The target is a DUF1820 family protein from Pseudomonadota.

Target sequence: MSADDAIYRVQFKTEQHYYDLYVRHVFPADMAGFICLEGFLFHEETQVLIDPRVEKLTAEFGDVSTAFVPYHQIIRIDKVERQGESRIQNAPSSGNPKIKPFPPVL

Starting minibinder sequence: SADYFNRLAAMLAAVKKAKGPNAKIKLFPFGEYPADEAEFIRRLEKALRRQGFSDKEIKDLIDSIEEERASQ

A model of the two together, with the target as the first chain:
Amino acid sequence: MSADDAIYRVQFKTEQHYYDLYVRHVFPADMAGFICLEGFLFHEETQVLIDPRVEKLTAEFGDVSTAFVPYHQIIRIDKVERQGESRIQNAPSSGNPKIKPFPPVL
Amino acid sequence: SADYFNRLAAMLAAVKKAKGPNAKIKLFPFGEYPADEAEFIRRLEKALRRQGFSDKEIKDLIDSIEEERASQ
């Protein structure tokens, strides 16, 4: 049982998108370099306008149990008192942000 | 080395073990990696099979990675 009913706002970016999500759990993954996000929160069951960005976000994350996000893609994580509106936006640069490739494993 | 992919696959397998066979996992890959994408995918698939992932589970995960990297 969770003693806290905490909500976290997580902002991160990929080569293609900026994400602004609300989740119940944020914790380090077992493998260094990743953060886990679980318990995605959306408000589409209440009064929600048909917004293509909200619909895309729900399709991408609506049934996700766990997401793994690289640490250096995290912009910020905030513990918040209530859920806000989750958002996804196209990244402003079509040129690839220079995120280091995978750690050398060869 | 193959150790990186084995550790990554084991991490994903632990989620499935904890949450059940229907748990959907989303993996955000590190940056852009076009020269090595096919090799990354091949090694990840091999490691996932060693962890007992089904063909469907592997395909779903790989499709999510490729879609994110190939987004218009």
């Amino acid at each position: 049982m969770s003693a806290d009913d905490a909500i976290y706002r997580v902002q991160f970016k990929t080569e293609q998108h900026y994400y602004d999500l609300y989740v119940r759990h944020v914790f380090p993954a077992d493998m260094a370099g990743f953060i886990c996000l679980e318990g995605f929160l959306f408000h589409e069951e209440t009064q929600v306008l048909i917004d293509p960005r909200v619909e895309k976000l729900t399709a991408e994350f609506g049934d996700v149990s766990t997401a793994f996000v690289p640490y250096h893609q995290i912009i910020r994580i905030d513990k918040v008192e209530r859920q806000g509106e989750s958002r996804i936006q196209n990244a402003p640069s079509s040129g690839n942000p220079k995120i280091k490739p995978f750690p050398p494993v060869l | 080395s193959a150790d990186y992919f084995n550790r990554l696959a084991a991490m994903l397998a632990a989620v499935k073990k904890a949450k059940g066979p229907n748990a959907k996992i989303k993996l955000f890959p590190f940056g852009e990696y076009p020269a090595d994408e096919a090799e990354f995918i091949r090694r990840l698939e091999k490691a996932l099979r060693r962890q007992g992932f089904s063909d469907k589970e592997i395909k779903d995960l790989i499709d999510s990675i490729e879609e994110e990297r190939a987004s218009q």

All structures and binding outcomes here are predicted by computation; none is measured.

## Candidate 1: position 30

The binder takes tyrosine in place of Phe30, a loop residue lying against target Phe34, Pro70, His72 and Pro103. Predicted affinity increases, and this becomes the running best. Tyr30 touches target Pro70 and Phe102. Its hydroxyl gains no hydrogen bond, so the contacts leave the improvement unexplained.

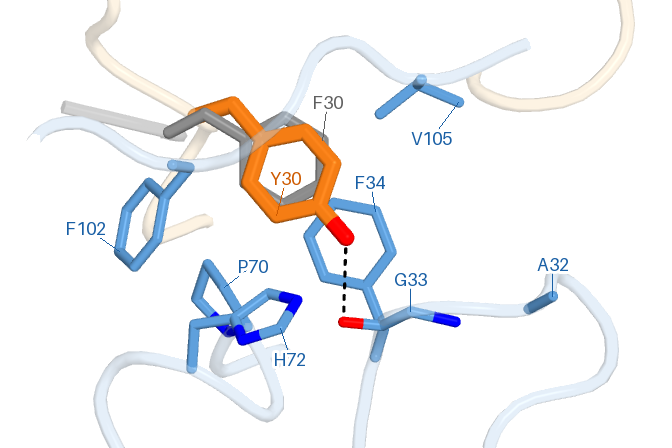
Tyrosine (new, orange) in place of Phe30 (old, gray), with target residues in blue, including Phe34, Pro70 and Phe102. Dashes in these pictures mark polar contacts in a single prediction; only those that persist from model to model count as bonds in the text.

## Candidate 2: positions 11 and 26

The mutations are lysine in place of Met11 and glutamine in place of Lys26. In the first helix, Met11 contacts target Met31, Phe34 and Phe68; on the binder's strand, Lys26 forms a salt bridge with target Glu60. Predicted affinity decreases sharply, and no reliable complex emerges. Burying a charge among hydrophobic groups, losing the bridge, or both could be responsible.

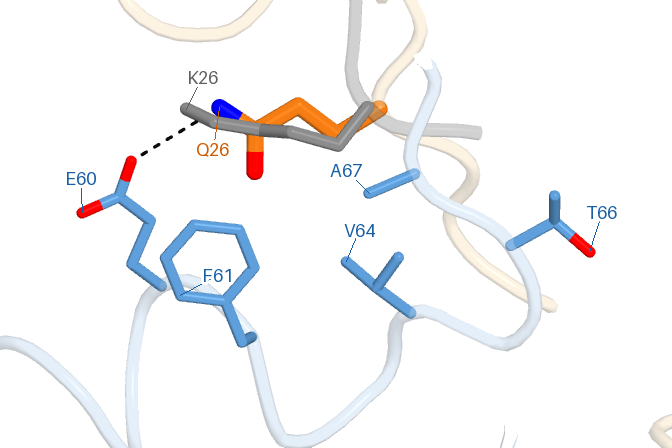
Glutamine in place of Lys26, near target Glu60, Val64 and Ala67.

## Candidate 3: positions 24, 26 and 30

This candidate has arginine in place of Lys24, glutamine in place of Lys26 and histidine in place of Tyr30. The lysines pair with target Asp63 and Glu60 respectively, while the tyrosine meets target Pro70 and Phe102. It is a far poorer predicted binder. The strand stays paired with the target's backbone and His30 touches target Pro70 and His72, but both salt bridges disappear, a plausible cause.

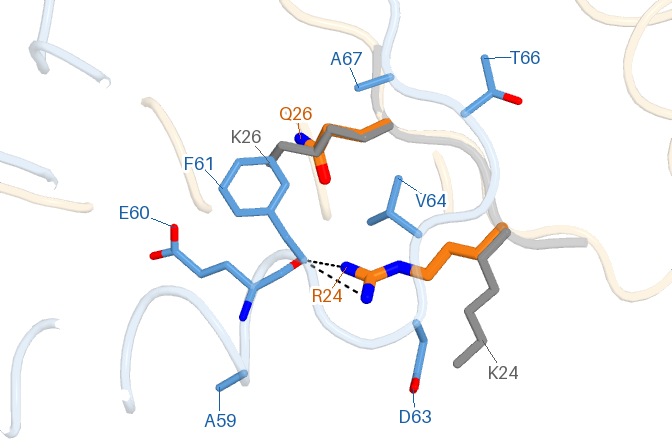
Arginine in place of Lys24 and glutamine in place of Lys26, beside target Glu60 and Asp63.

## Candidate 4: positions 4, 25 and 30

Here the binder carries valine in place of Tyr4, asparagine in place of Ile25 and isoleucine in place of Tyr30. On the target, the first touches Met31, the second Phe68, and the third Pro70 and Phe102 before mutation. The set is predicted to diminish binding greatly. No dependable binding mode remains, perhaps because hydrophobic cover shrinks at several sites together.

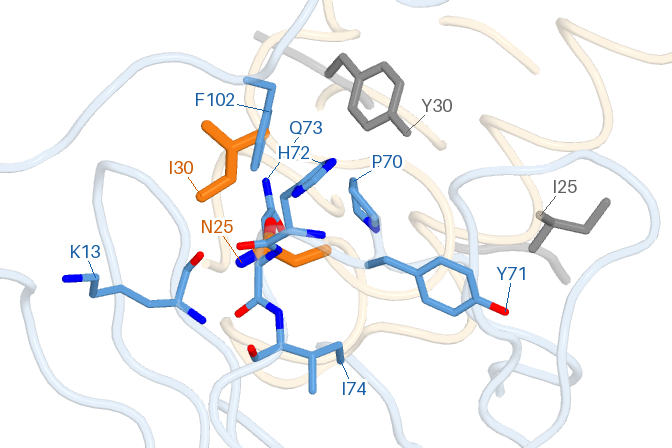
Isoleucine in place of Tyr30 and asparagine in place of Ile25, overlaid on the earlier pose, with target Pro70, His72 and Phe102.

## Candidate 5: positions 8, 32 and 68

The changes are glutamine in place of Leu8, glutamine in place of Glu32 and alanine in place of Glu68. Leu8 rests on target Met31 and Phe34, Glu32 grazes target Phe102, and Glu68, in the fourth helix, hydrogen-bonds to target Thr14, His17 and Tyr19. Predicted affinity decreases steeply. Gln8 keeps only target Met31, and the other new residues make no lasting contact. Lost packing and lost hydrogen bonds may both contribute.

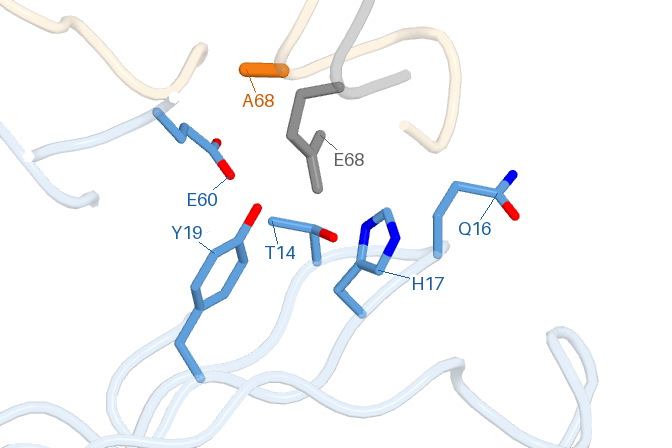
Alanine in place of Glu68, facing target Thr14, His17 and Tyr19.

## Candidate 6: position 33

Aspartate goes in place of Tyr33, a second-helix residue with no stable target contact. The result is a poorer predicted binder. Asp33 just reaches target Glu15, so repulsion between the acids is a possible reason.

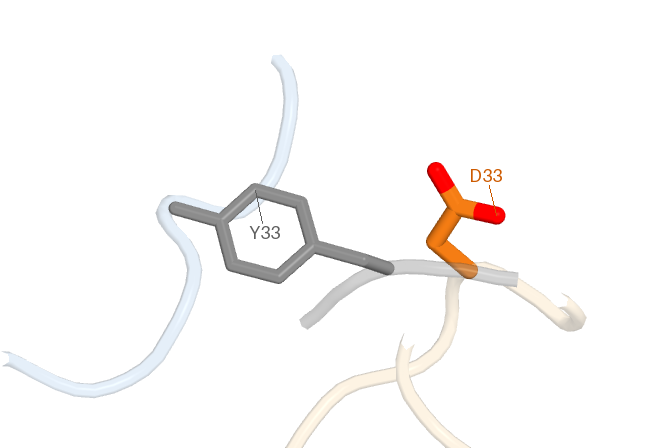
Aspartate in place of Tyr33, with the old binder overlaid on the new pose and no target residue near enough to draw.

## Candidate 7: positions 15 and 34

This candidate has alanine in place of Val15, which touches target Thr66 and Phe68, and isoleucine in place of Pro34, which has no lasting contact. The pair is predicted to boost binding and joins Tyr30 in the running best. Ala15 retains target Phe68, Ile34 stays off the interface, and binder Arg69 gains a salt bridge with target Glu15. A small settling of the helices may explain the gain, although binder Lys24 loses some backbone bonding.

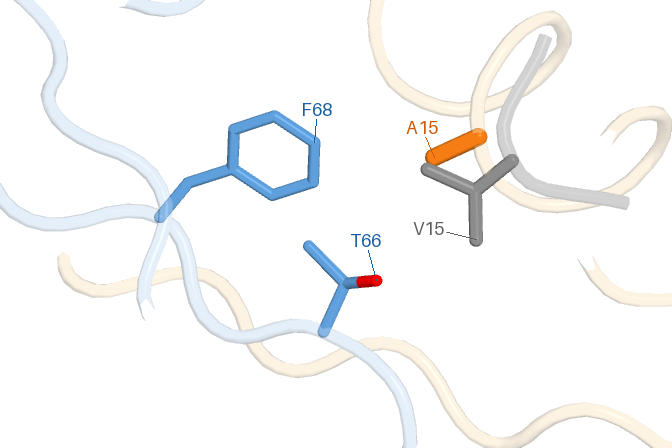
Alanine in place of Val15, beside target Thr66 and Phe68.

## Candidate 8: positions 15, 28 and 30

The binder receives tyrosine in place of Ala15, alanine in place of Phe28 and glutamate in place of Tyr30. Ala15 meets target Phe68, and Tyr30 now meets target Pro70 and His72. The strand's Phe28 nestles among target Phe12, Thr14, Tyr19, Phe61, Phe68 and Val69. This is a much poorer predicted binder, with no convincing docked structure. Emptying that aromatic pocket is a likely cause, though it is not tested alone.

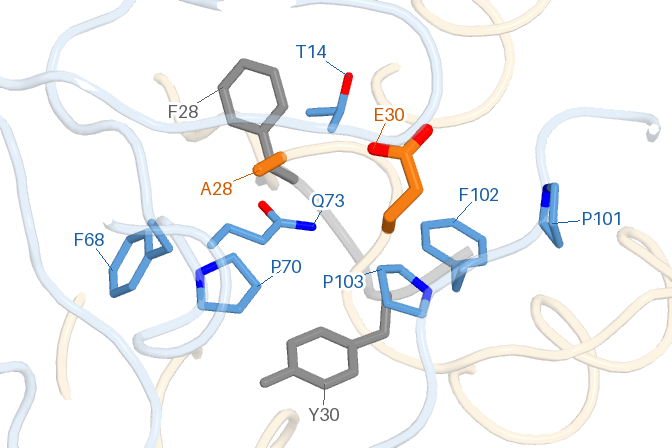
Alanine in place of Phe28 and glutamate in place of Tyr30, with target Thr14, Phe68 and Pro70.

## Candidate 9: positions 30, 31 and 33

The mutations are proline in place of Tyr30, serine in place of Gly31 and methionine in place of Tyr33. Tyr30 lies against target Pro70 and His72, Gly31 brushes target Gln73, and Tyr33 has no steady partner. Predicted affinity increases, and all three enter the running best. Pro30 sits on target Phe34 and Pro70, while binder Ser31 and Pro29 make backbone hydrogen bonds to target His72 and Gln73 respectively. Met33 stays clear. Adding proline and removing glycine may steady the loop.

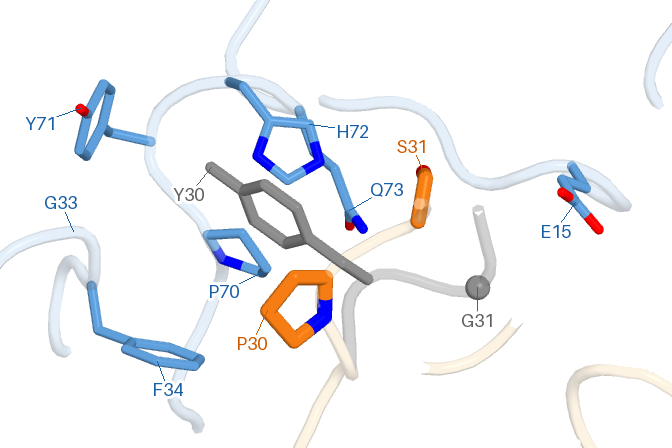
Proline in place of Tyr30 and serine in place of Gly31, near target Phe34, Pro70, His72 and Gln73.

## Candidate 10: position 11

Valine stands in place of Met11, which spans target Met31, Phe34 and Phe68. The mutation is predicted to diminish binding. Val11 touches target Ala32 and Phe68, and seems too short to cover the rest of the patch.

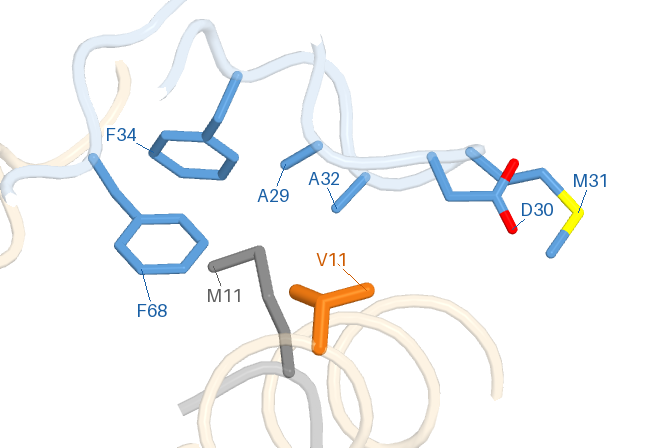
Valine in place of Met11, among target Met31, Ala32, Phe34 and Phe68.

## Candidate 11: positions 24, 30 and 69

This candidate combines arginine in place of Lys24, alanine in place of Pro30 and lysine in place of Arg69. Lys24 and Arg69 pair with target Asp63 and Glu15, and Pro30 contacts target Phe34 and Pro70. Predicted affinity decreases. Both salt bridges are lost, and Ala30 keeps only target Pro70. Side-chain shape appears to matter for these bridges, since the charges are unchanged.

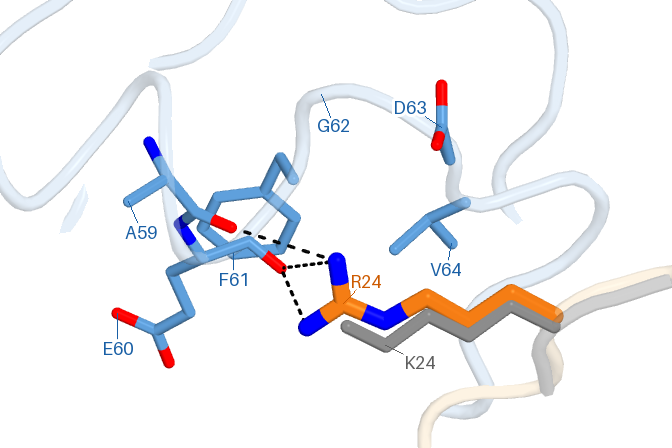
Arginine in place of Lys24, near target Glu60, Asp63 and Val64.

## Candidate 12: position 14

The first helix takes aspartate in place of Ala14, which lightly touches target Asp30. This yields a poorer predicted binder. The new carboxylate lies close to that of target Asp30 and probably repels it.

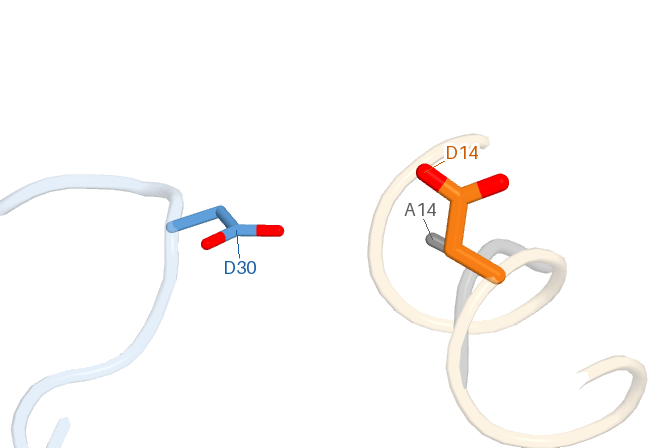
Aspartate in place of Ala14, opposite target Asp30.

## Candidate 13: positions 12, 25 and 71

The binder has histidine in place of Leu12, threonine in place of Ile25 and glycine in place of Ser71. Leu12 and Ile25 lean on target Phe68, and Ser71 grazes target Gln16. Predicted affinity is essentially unchanged, so the running best stands. Thr25 still contacts target Phe68, His12 only skims it, and Gly71 makes a backbone hydrogen bond to target His17. New packing, including binder Leu27 on target Phe68, may offset backbone hydrogen bonds lost at binder Pro29, Ser31 and Glu68.

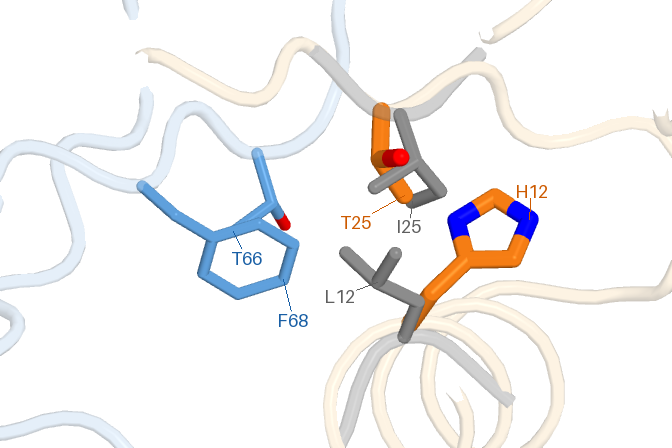
Threonine in place of Ile25 and histidine in place of Leu12, with target Thr66 and Phe68.

## Candidate 14: position 30

Phenylalanine returns in place of Pro30, which rests on target Phe34 and Pro70. Predicted affinity decreases greatly. The ring keeps those partners and adds target Gly33, but the neighbouring backbone hydrogen bonds vanish. Candidate 13 tolerates losing those bonds, so proline's constraint on the loop may be what matters more.

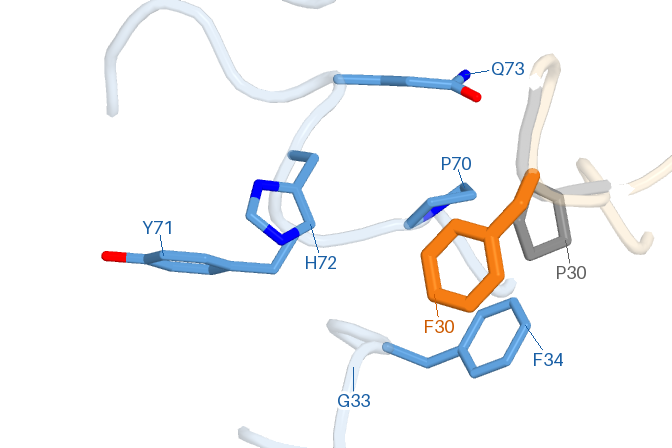
Phenylalanine in place of Pro30, against target Gly33, Phe34 and Pro70.

## Candidate 15: position 11

The mutation is phenylalanine in place of Met11, the residue covering target Met31, Phe34 and Phe68. It is predicted to diminish binding severely. Phe11 gains target Ala29 and Asp30 but loses target Phe34, suggesting that a rigid ring cannot follow the surface as flexible methionine does.

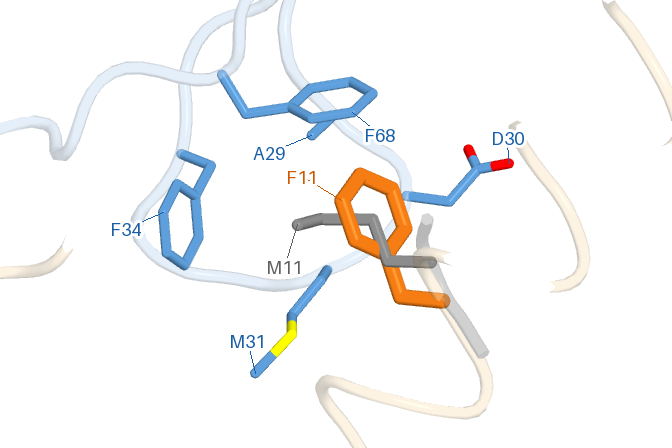
Phenylalanine in place of Met11, with target Ala29, Asp30, Met31, Phe34 and Phe68.

## Candidate 16: positions 26 and 71

This candidate carries aspartate in place of Lys26 and threonine in place of Ser71. Lys26 bridges to target Glu60 and lies along target Phe61, Val64 and Ala67; Ser71 brushes target Gln16. A far poorer predicted binder results. The binder shifts, leaving Asp26 without strand pairing and just reaching target Leu106, while Thr71 has no stable contact. Placing an acid opposite target Glu60 is the likelier cause.

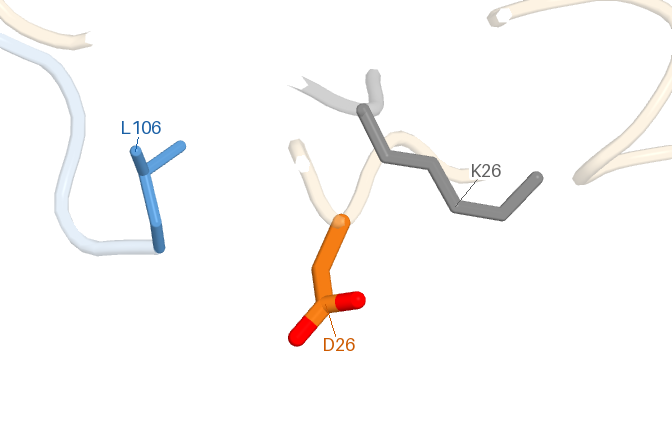
Aspartate in place of Lys26, with the old binder overlaid on the new pose, near target Leu106.

## Candidate 17: positions 11 and 68

The changes are tyrosine in place of Met11 and glutamine in place of Glu68. Met11 contacts target Met31, Phe34 and Phe68, and Glu68 bonds to target Thr14, His17 and Tyr19. Predicted affinity decreases sharply. Tyr11 hydrogen-bonds to the backbone of target Met31 but, like phenylalanine, misses target Phe34. Gln68 holds no steady contact. Either loss could contribute.

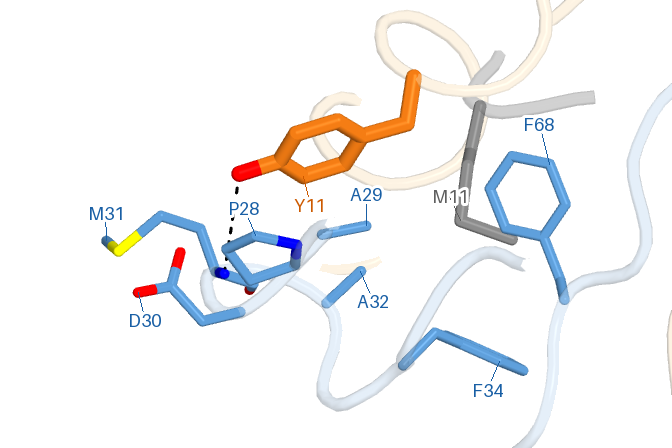
Tyrosine in place of Met11, among target Ala29, Met31, Ala32, Phe34 and Phe68.

## Candidate 18: position 31

Asparagine goes in place of Ser31, which makes a backbone hydrogen bond to target His72. The candidate is a poorer predicted binder. Asn31 touches and hydrogen-bonds to that histidine, but binder Pro30 leaves target Pro70 and binder Glu68 loosens against target His17. The larger side chain may displace the loop.

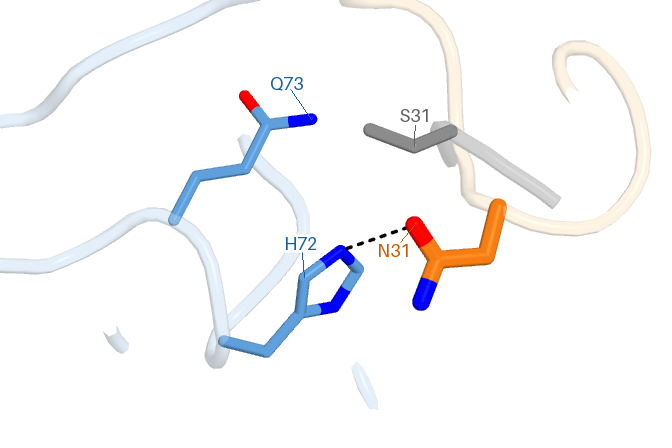
Asparagine in place of Ser31, beside target His72 and Gln73.

## Candidate 19: position 68

The binder takes lysine in place of Glu68, the hydrogen-bond partner of target Thr14, His17 and Tyr19. This is predicted to diminish binding. Lys68 finds no lasting contact, probably because its charged amine cannot accept hydrogen bonds as a carboxylate does.

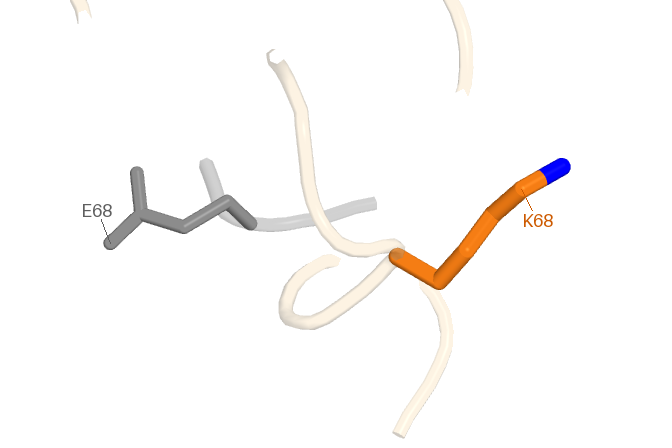
Lysine in place of Glu68, with the old binder overlaid on the new pose and no target residue near enough to draw.

## What the predictions favor

The overall best is candidate 9, a far better predicted binder than the start, from which it differs by Ala15, Pro30, Ser31, Met33 and Ile34.

Final sequence: SADYFNRLAAMLAAAKKAKGPNAKIKLFPPSEMIADEAEFIRRLEKALRRQGFSDKEIKDLIDSIEEERASQ

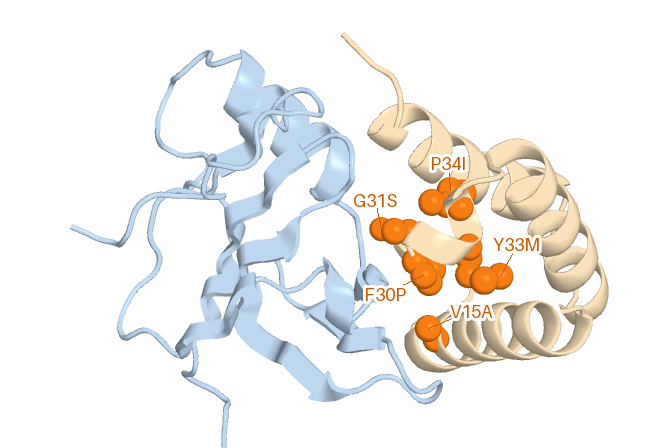
The final complex, with the target pale blue, the binder pale orange and side chains that differ from the start as orange spheres.

The predictions favor a binder strand paired with the target's backbone from Ser65 to Phe68. Lysines at binder positions 24 and 26 meet target Asp63 and Glu60, and binder Phe28 fills the aromatic pocket, though the evidence for each comes from combined mutations.

On the first helix, they favor hydrophobic Leu8 and flexible Met11 over target Met31 and Phe34. Binder positions 12 and 25 appear more tolerant of polarity. The preferred loop has proline at 30 followed by a small serine, and the fourth helix offers Glu68 to target Thr14, His17 and Tyr19, and Arg69 to target Glu15.

In the binder, the predictions disfavor short, aromatic or charged residues at 11, phenylalanine at 30, asparagine at 31 and loss of the carboxylate at 68. They also argue against acids at binder positions 14, 26 and 33, near the target's own Asp30, Glu60 and Glu15.